# Design review: a nanobody against a Bacillaceae acyl-carrier protein

The target is an acyl-carrier protein from Bacillaceae, or possibly one domain of it, and the binder is a nanobody (VHH). Every structure and binding effect here is computed rather than measured.

Target sequence: MAVVIKEAIFTIFAEVLELEENEITFDFSKEEHSEWDSVNSLRLFTNIEEELDVRLDMNAFMNAATIREVVALVEAQQA

Starting design: EVQLVESGGGLVQAGGSLRLSCVASGITISDHWLAWYRQPPGNERDWVATIRDDNPYYADSVKGRFTVSRDNAKNTLYLQMNSLEPEDTATYYCWDISVDIWGQGTLVTVSS

In silico complex, binder last:
């Protein structure tokens, strides 16, 4: 069945970045949050691909600036 | 018991080449997410390359110069570094992302 992609991604971000889920929003951005660094970006990428069983374009993922953009990338693969 | 061991670092002149190896023991890496990172002196670790199966990915700064590969029979990850520049000077680490294990690092120094 369809997974609520937004909720899954918010959970993964909270776990990898070691933040509370109430700190995670669509507008959460790399520019404003140093926790989202290059090492954690790759942790996010691999966890998202594994947990949601999707294949993402790594260049597009590494260039995403906000969680909204990450959600859009994942939804495009699920559609 | 489980460990990754990098080797192949050293001093090389600009324009030169080096091949780094990362040998895994205690685990099989054949279907894992594997990466190379580097840490320039006094700086944070920077992503260099990632590979899963036969699908490699590269940071823009190394694309076309570096090649990541693996030899599953030897349980080894490689990084071929060509056209080296002084800016490539760093300690290079291999990382098995799937089990979250890092190697100890191998120092690469590129002199002008």
């Amino acid at each position: 069945m369809a997974v609520v992609i937004k909720e899954a991604i918010f959970t993964i971000f909270a776990e990898v970045l070691e933040l509370e889920e109430n700190e995670i929003t669509f507008d959460f951005s790399k520019e404003e949050h140093s926790e989202w660094d290059s090492v954690n970006s790759l942790r996010l990428f691999t966890n998202i691909e594994e947990e949601l069983d999707v294949r993402l374009d790594m260049n597009a993922f590494m260039n995403a600036a906000t969680i909204r953009e990450v959600v859009a990338l994942v939804e495009a693969q699920q559609a | 018991e489980v460990q990754l061991v990098e080797s192949g670092g050293g001093l090389v002149q600009a324009g030169g080449s080096l091949r780094l190896s990362c040998v895994a023991s205690g685990i099989t890496i054949s279907d894992h997410w594997l990466a190379w990172y580097r840490q320039p002196p006094g700086n944070e670790r920077d992503w260099v390359a990632t590979i899963r199966d036969d699908n490699p990915y590269y940071a823009d700064s190394v694309k076309g110069r570096f090649t990541v590969s693996r030899d599953n029979a030897k349980n080894t990850l490689y990084l071929q570094m060509n056209s080296l520049e002084p800016e490539d000077t760093a300690t290079y680490y291999c990382w098995d992302i799937s089990v979250d294990i890092w190697g100890q690092g191998t120092l690469v120094t590129v002199s002008s």

Numbering runs sequentially along each chain, without an antibody scheme. Residues belong to the nanobody unless identified as the target's.

The starting design sits on a largely helical surface. Trp95 and Ile97 of CDR3, with framework Tyr37 and Trp102, cover target Val39 and Leu42, while Asp100 forms a salt bridge with target Arg43. Trp47, Thr50 and Tyr57 gather around target Met58. Trp33 of CDR1 lies across target Phe45, Thr46 and Glu49 and hydrogen-bonds to target Glu50, which also pairs with Arg52 of CDR2.

Each step mutates the parent sequence, meaning the best design so far.

## CDR1 and CDR3 along the central helix

Step 1 is p.Ala35Val + p.Asp100Pro, whose predicted affinity comes out even with that of the parent sequence. Valine fits more closely against target Leu42, while proline gives up the salt bridge to target Arg43. The effects may cancel or both be small, and neither mutation is kept.

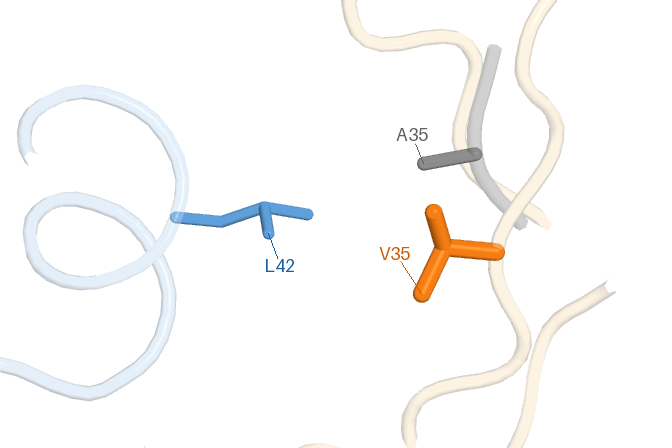
The p.Ala35Val site beside target Leu42, with the old side chain gray, the new one orange and the target blue. Each close-up shows one of several predicted models, with close polar atoms joined by dashes; some don't hold up in repeat predictions, and the text doesn't count them.

In step 2, p.Trp33Leu + p.Trp95Gln should lower affinity in silico. Leu33 only grazes the target, and Gln95 loses tryptophan's hold on target Val39, Leu42 and Arg43. A smaller, polar side chain probably covers that patch poorly, though this pair alone cannot assign blame.

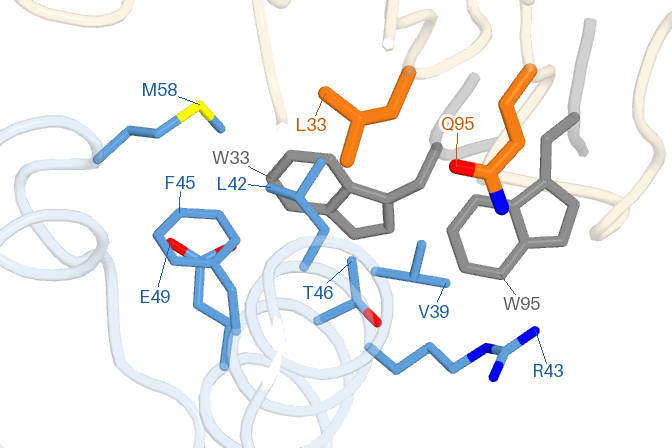
The p.Trp33Leu + p.Trp95Gln sites with target Val39, Leu42, Arg43, Phe45 and Thr46.

Step 3 takes p.Trp33Leu alone, and its affinity is estimated to be higher than the parent's, so it is carried forward. The indole's broad contact and hydrogen bond disappear, but Arg52 now reaches target Phe45 and forms a salt bridge with target Glu49. Leucine seems to make room for that arginine. The result also points to p.Trp95Gln as the liability in step 2.

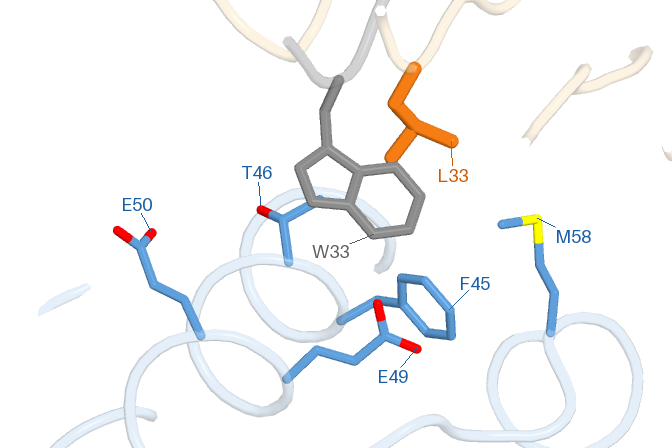
The p.Trp33Leu site with target Phe45, Thr46, Glu49, Glu50 and Met58.

In step 4, the modelled affinity of p.Ile97Pro comes out level with the parent's, and isoleucine stays. Both residues rest against target Leu42, which Leu33 now also meets. Proline's nonpolar ring appears to be an adequate substitute.

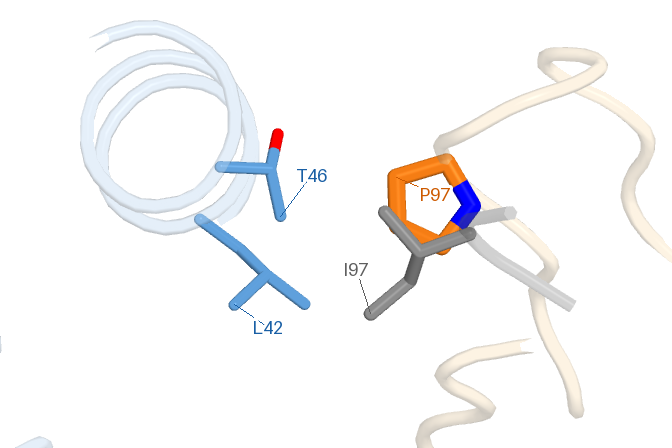
The p.Ile97Pro site with target Leu42 and Thr46.

## Polar positions in CDR2 and CDR3

Step 5, p.Arg52Gln, is expected to lower affinity and is dropped. Glutamine still touches target Phe45, but loses the salt bridge to target Glu49, the contact with target Arg55 and a hydrogen bond to the backbone of target Leu56. Arginine's charge and reach probably both matter, despite the like charge nearby.

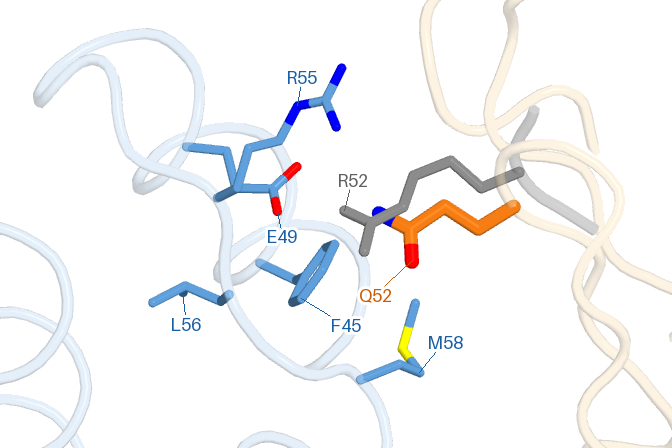
The p.Arg52Gln site with target Phe45, Glu49, Arg55 and Leu56.

In step 6, the affinity of p.Ser98Glu is estimated to exceed the parent's, and the mutation is kept. Neither residue makes a lasting target contact from this CDR3 position, although neighboring Ile97 gains one with target Arg43. Longer-range attraction to that arginine is possible, but the contacts do not settle the cause.

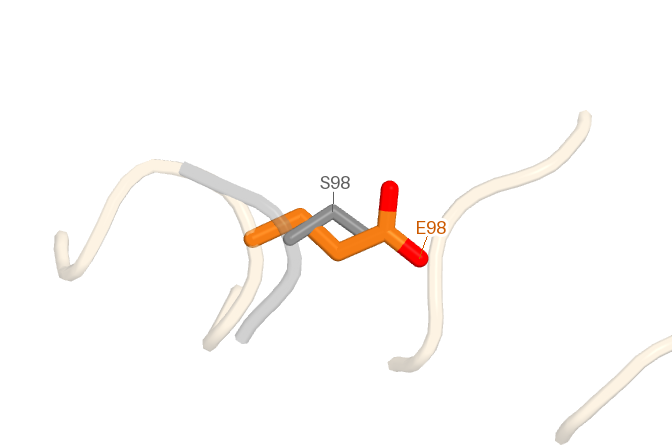
The p.Ser98Glu site, with no target residue near enough to draw.

Step 7 is p.Tyr58Asp, which comes out even with the parent in computed affinity and is not retained. Position 58 hydrogen-bonds to target Asn59 through its backbone, and aspartate preserves that bond.

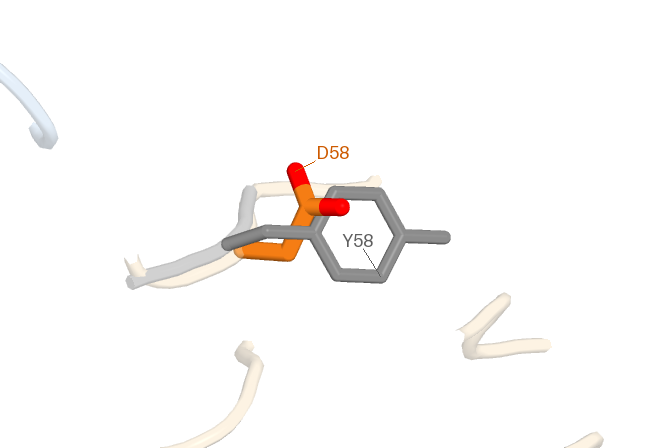
The p.Tyr58Asp site, with no target residue in drawing range.

In step 8, p.Tyr58Pro should not alter affinity in silico, so the parent stands. The backbone bond to target Asn59 survives again, suggesting that this side chain matters little.

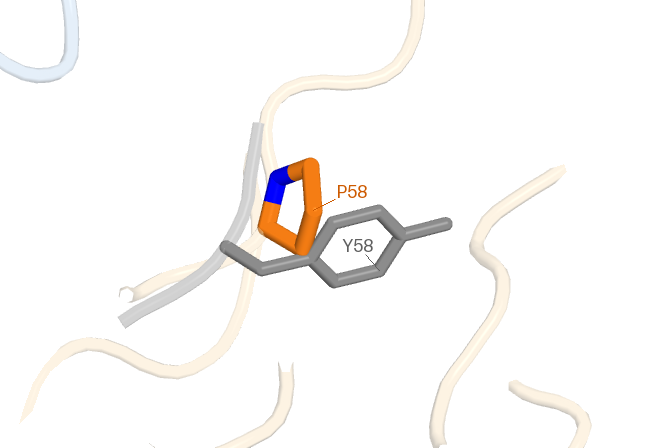
The p.Tyr58Pro site, with no target residue close enough to show.

## Around target Thr46 and Met58

Step 9 combines p.Leu33Arg + p.Tyr57Lys, with affinity estimated to be far lower than the parent's. Lys57 keeps tyrosine's contact with target Met58, while Arg33 trades target Leu42 for target Thr46 and a salt bridge to target Glu50. Meanwhile Arg52 comes away from target Phe45 and Arg55, and Asp53 loses its salt bridge to the latter. These CDR2 losses may outweigh the new charge pair.

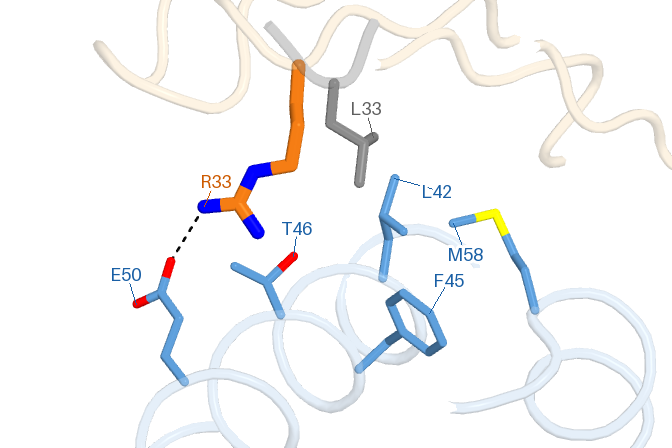
The p.Leu33Arg site with target Leu42, Phe45, Thr46 and Glu50.

In step 10, the predicted affinity of p.Ile97Val comes out behind the parent's. Isoleucine spans target Leu42, Arg43 and Thr46, whereas valine only skims the leucine and threonine. Being a carbon shorter, it probably underfills the site.

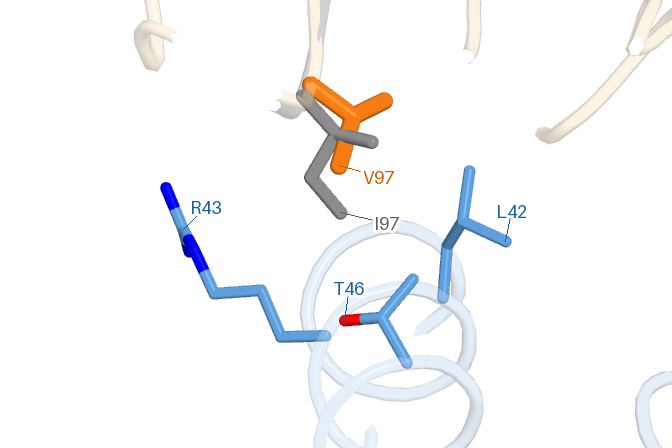
The p.Ile97Val site with target Leu42, Arg43 and Thr46.

Step 11, p.Tyr57Gln + p.Tyr58Ser, should raise affinity in silico, and both mutations join the parent sequence. Gln57 still lies against target Met58, Ser58 keeps the backbone bond to target Asn59, and framework Asp60 gains a hydrogen bond to target Asn63. Smaller side chains may let this stretch settle better, but neither mutation can be credited alone.

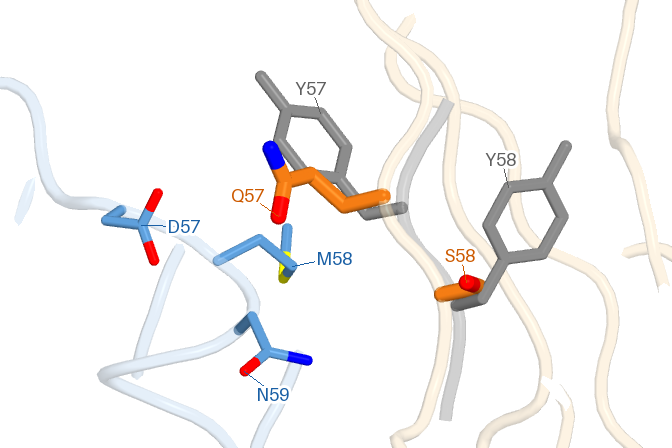
The p.Tyr57Gln + p.Tyr58Ser sites with target Asp57, Met58 and Asn59.

Step 12 tests p.Leu33Arg by itself, and its affinity is estimated to be far below the parent's. Arginine again pairs with target Glu50, abandoning leucine's current contacts with target Phe45 and Met58, and Arg52 no longer lies against target Arg55. A long, charged residue here seems to disturb the surrounding fit even without Lys57.

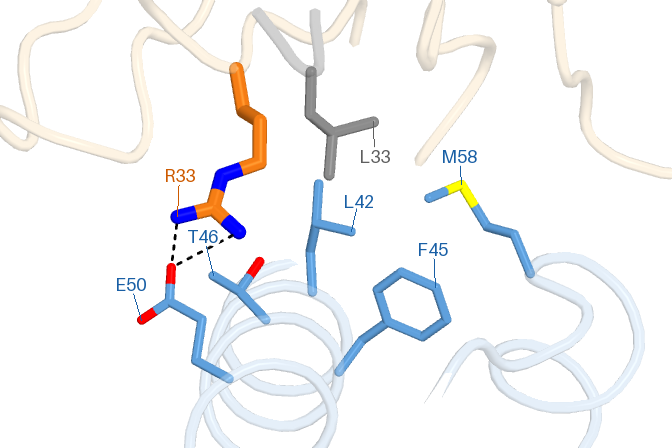
The p.Leu33Arg site with target Phe45, Thr46, Glu50 and Met58.

## CDR2 and the CDR3 contact with target Leu42

In step 13, the computed affinity of p.Asn55Ser comes out even with the parent's, and asparagine stays. Neither residue engages the target consistently, which fits the neutral result.

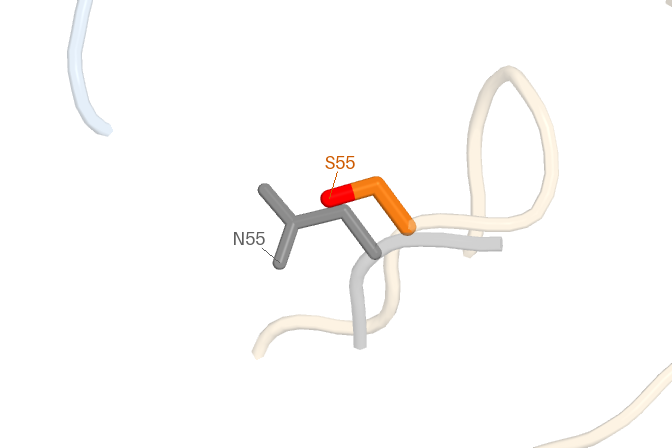
The p.Asn55Ser site, with no target residue near enough to draw.

Step 14, p.Thr50Ser + p.Ile97Glu, is expected to lower affinity sharply. Ser50 retains little of threonine's contact with target Met58. Glu97 hydrogen-bonds to target Thr46 but lets go of target Leu42 and Arg43. Placing a carboxylate in a largely nonpolar site is a plausible cost, although the two mutations are not separated.

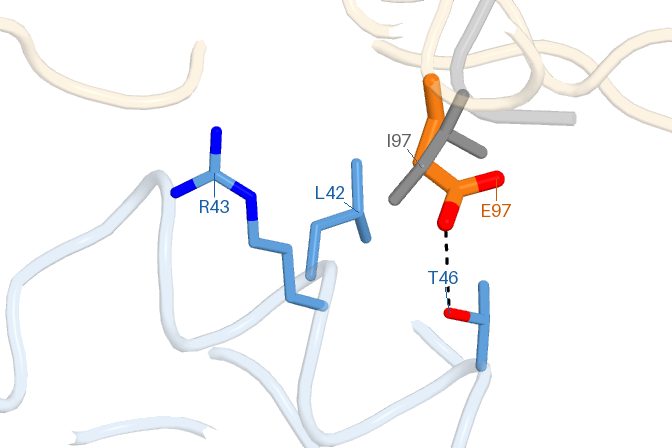
The p.Ile97Glu site with target Leu42, Arg43 and Thr46.

In step 15, the affinity of p.Asn55Ser + p.Ile97Val is estimated to be lower than the parent's. Ser55 stays clear of the target, and Val97 holds only target Leu42. Together with steps 10 and 13, this implicates valine's shorter reach.

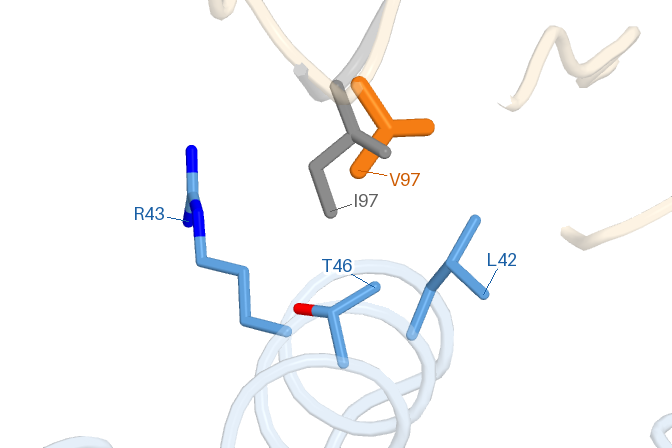
The p.Ile97Val site beside target Leu42, Arg43 and Thr46.

Step 16 is p.Thr50Ala, whose modelled affinity comes out level with the parent's, so threonine remains. Alanine maintains the contact with target Met58, suggesting that a small nonpolar surface suffices and the hydroxyl is dispensable.

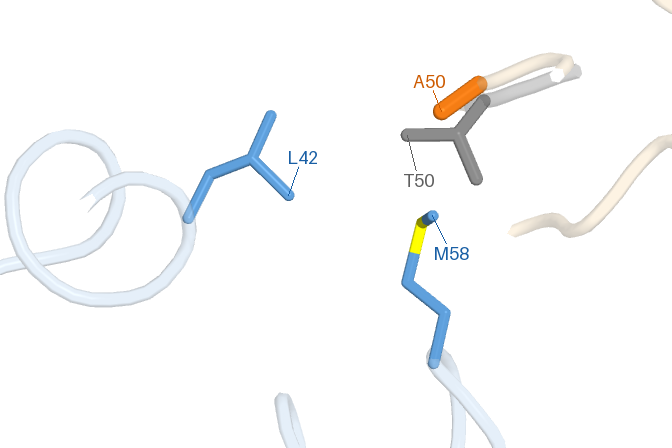
The p.Thr50Ala site with target Leu42 and Met58.

## Around target Phe45 and Arg55

In step 17, the reversion p.Leu33Trp should greatly lower affinity in silico. Tryptophan again spreads over target Phe45, Thr46 and Glu49, but Arg52 loses its seat on target Phe45 and Arg55, and the Asp53 salt bridge breaks. This mirrors step 3 and suggests that bulk at position 33 competes with CDR2.

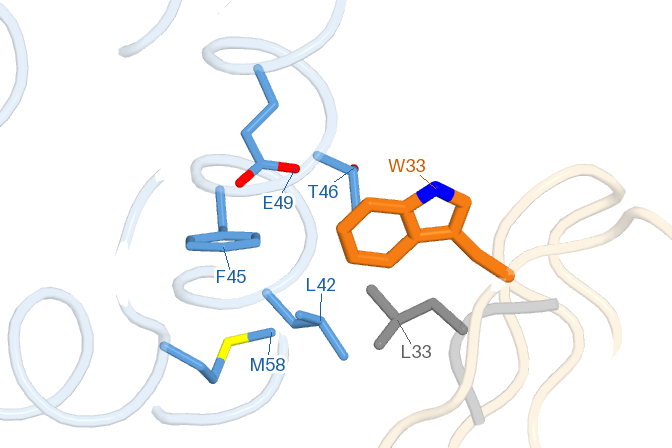
The p.Leu33Trp site with target Phe45, Thr46, Glu49 and Met58.

Step 18 is p.Asp53Tyr + p.Ala59Tyr, with affinity estimated to be far lower than the parent's. Tyr53 merely brushes target Arg55 where aspartate forms a salt bridge, and Tyr59 loses alanine's faint contact with target Asn59. Arg52 also leaves target Phe45. The lost charge pair is a likely cause, but added bulk at position 59 cannot be excluded.

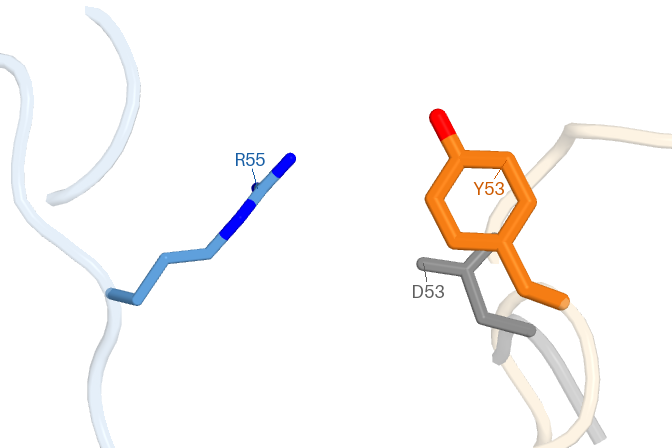
The p.Asp53Tyr site with target Arg55.

## The interface as a whole

The best design carries p.Trp33Leu + p.Tyr57Gln + p.Tyr58Ser + p.Ser98Glu. It is predicted to bind far better than the starting design, and its interface is modelled with confidence.

Final sequence: EVQLVESGGGLVQAGGSLRLSCVASGITISDHLLAWYRQPPGNERDWVATIRDDNPQSADSVKGRFTVSRDNAKNTLYLQMNSLEPEDTATYYCWDIEVDIWGQGTLVTVSS

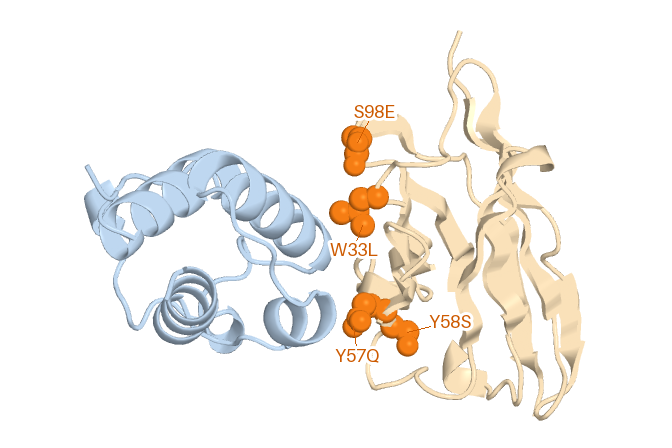
The final complex, with the target pale blue, the nanobody pale orange and the side chains that differ from the start as orange spheres.

The predictions favor nonpolar cover over target Val39 and Leu42, with tryptophan at 95 and isoleucine at 97, where proline is tolerated in an earlier parent. They also favor Arg52 and Asp53 as partners for target Glu49 and Arg55, alongside a medium-sized hydrophobic residue, leucine, at 33. Threonine or alanine at 50 suits target Met58. Framework Tyr37, Trp47 and Trp102 contribute contacts but remain untested.

Glu98 and the combination of Gln57 and Ser58 are favored for less certain reasons, while positions 55 and 58 accept the substitutions tried. The predictions argue against tryptophan or arginine at 33, glutamine at 52 or 95, and valine at 97. On the evidence of paired mutations only, glutamate at 97 and tyrosine at 53 are also best avoided. A new contact on this target needs weighing against what it displaces, particularly around Arg52.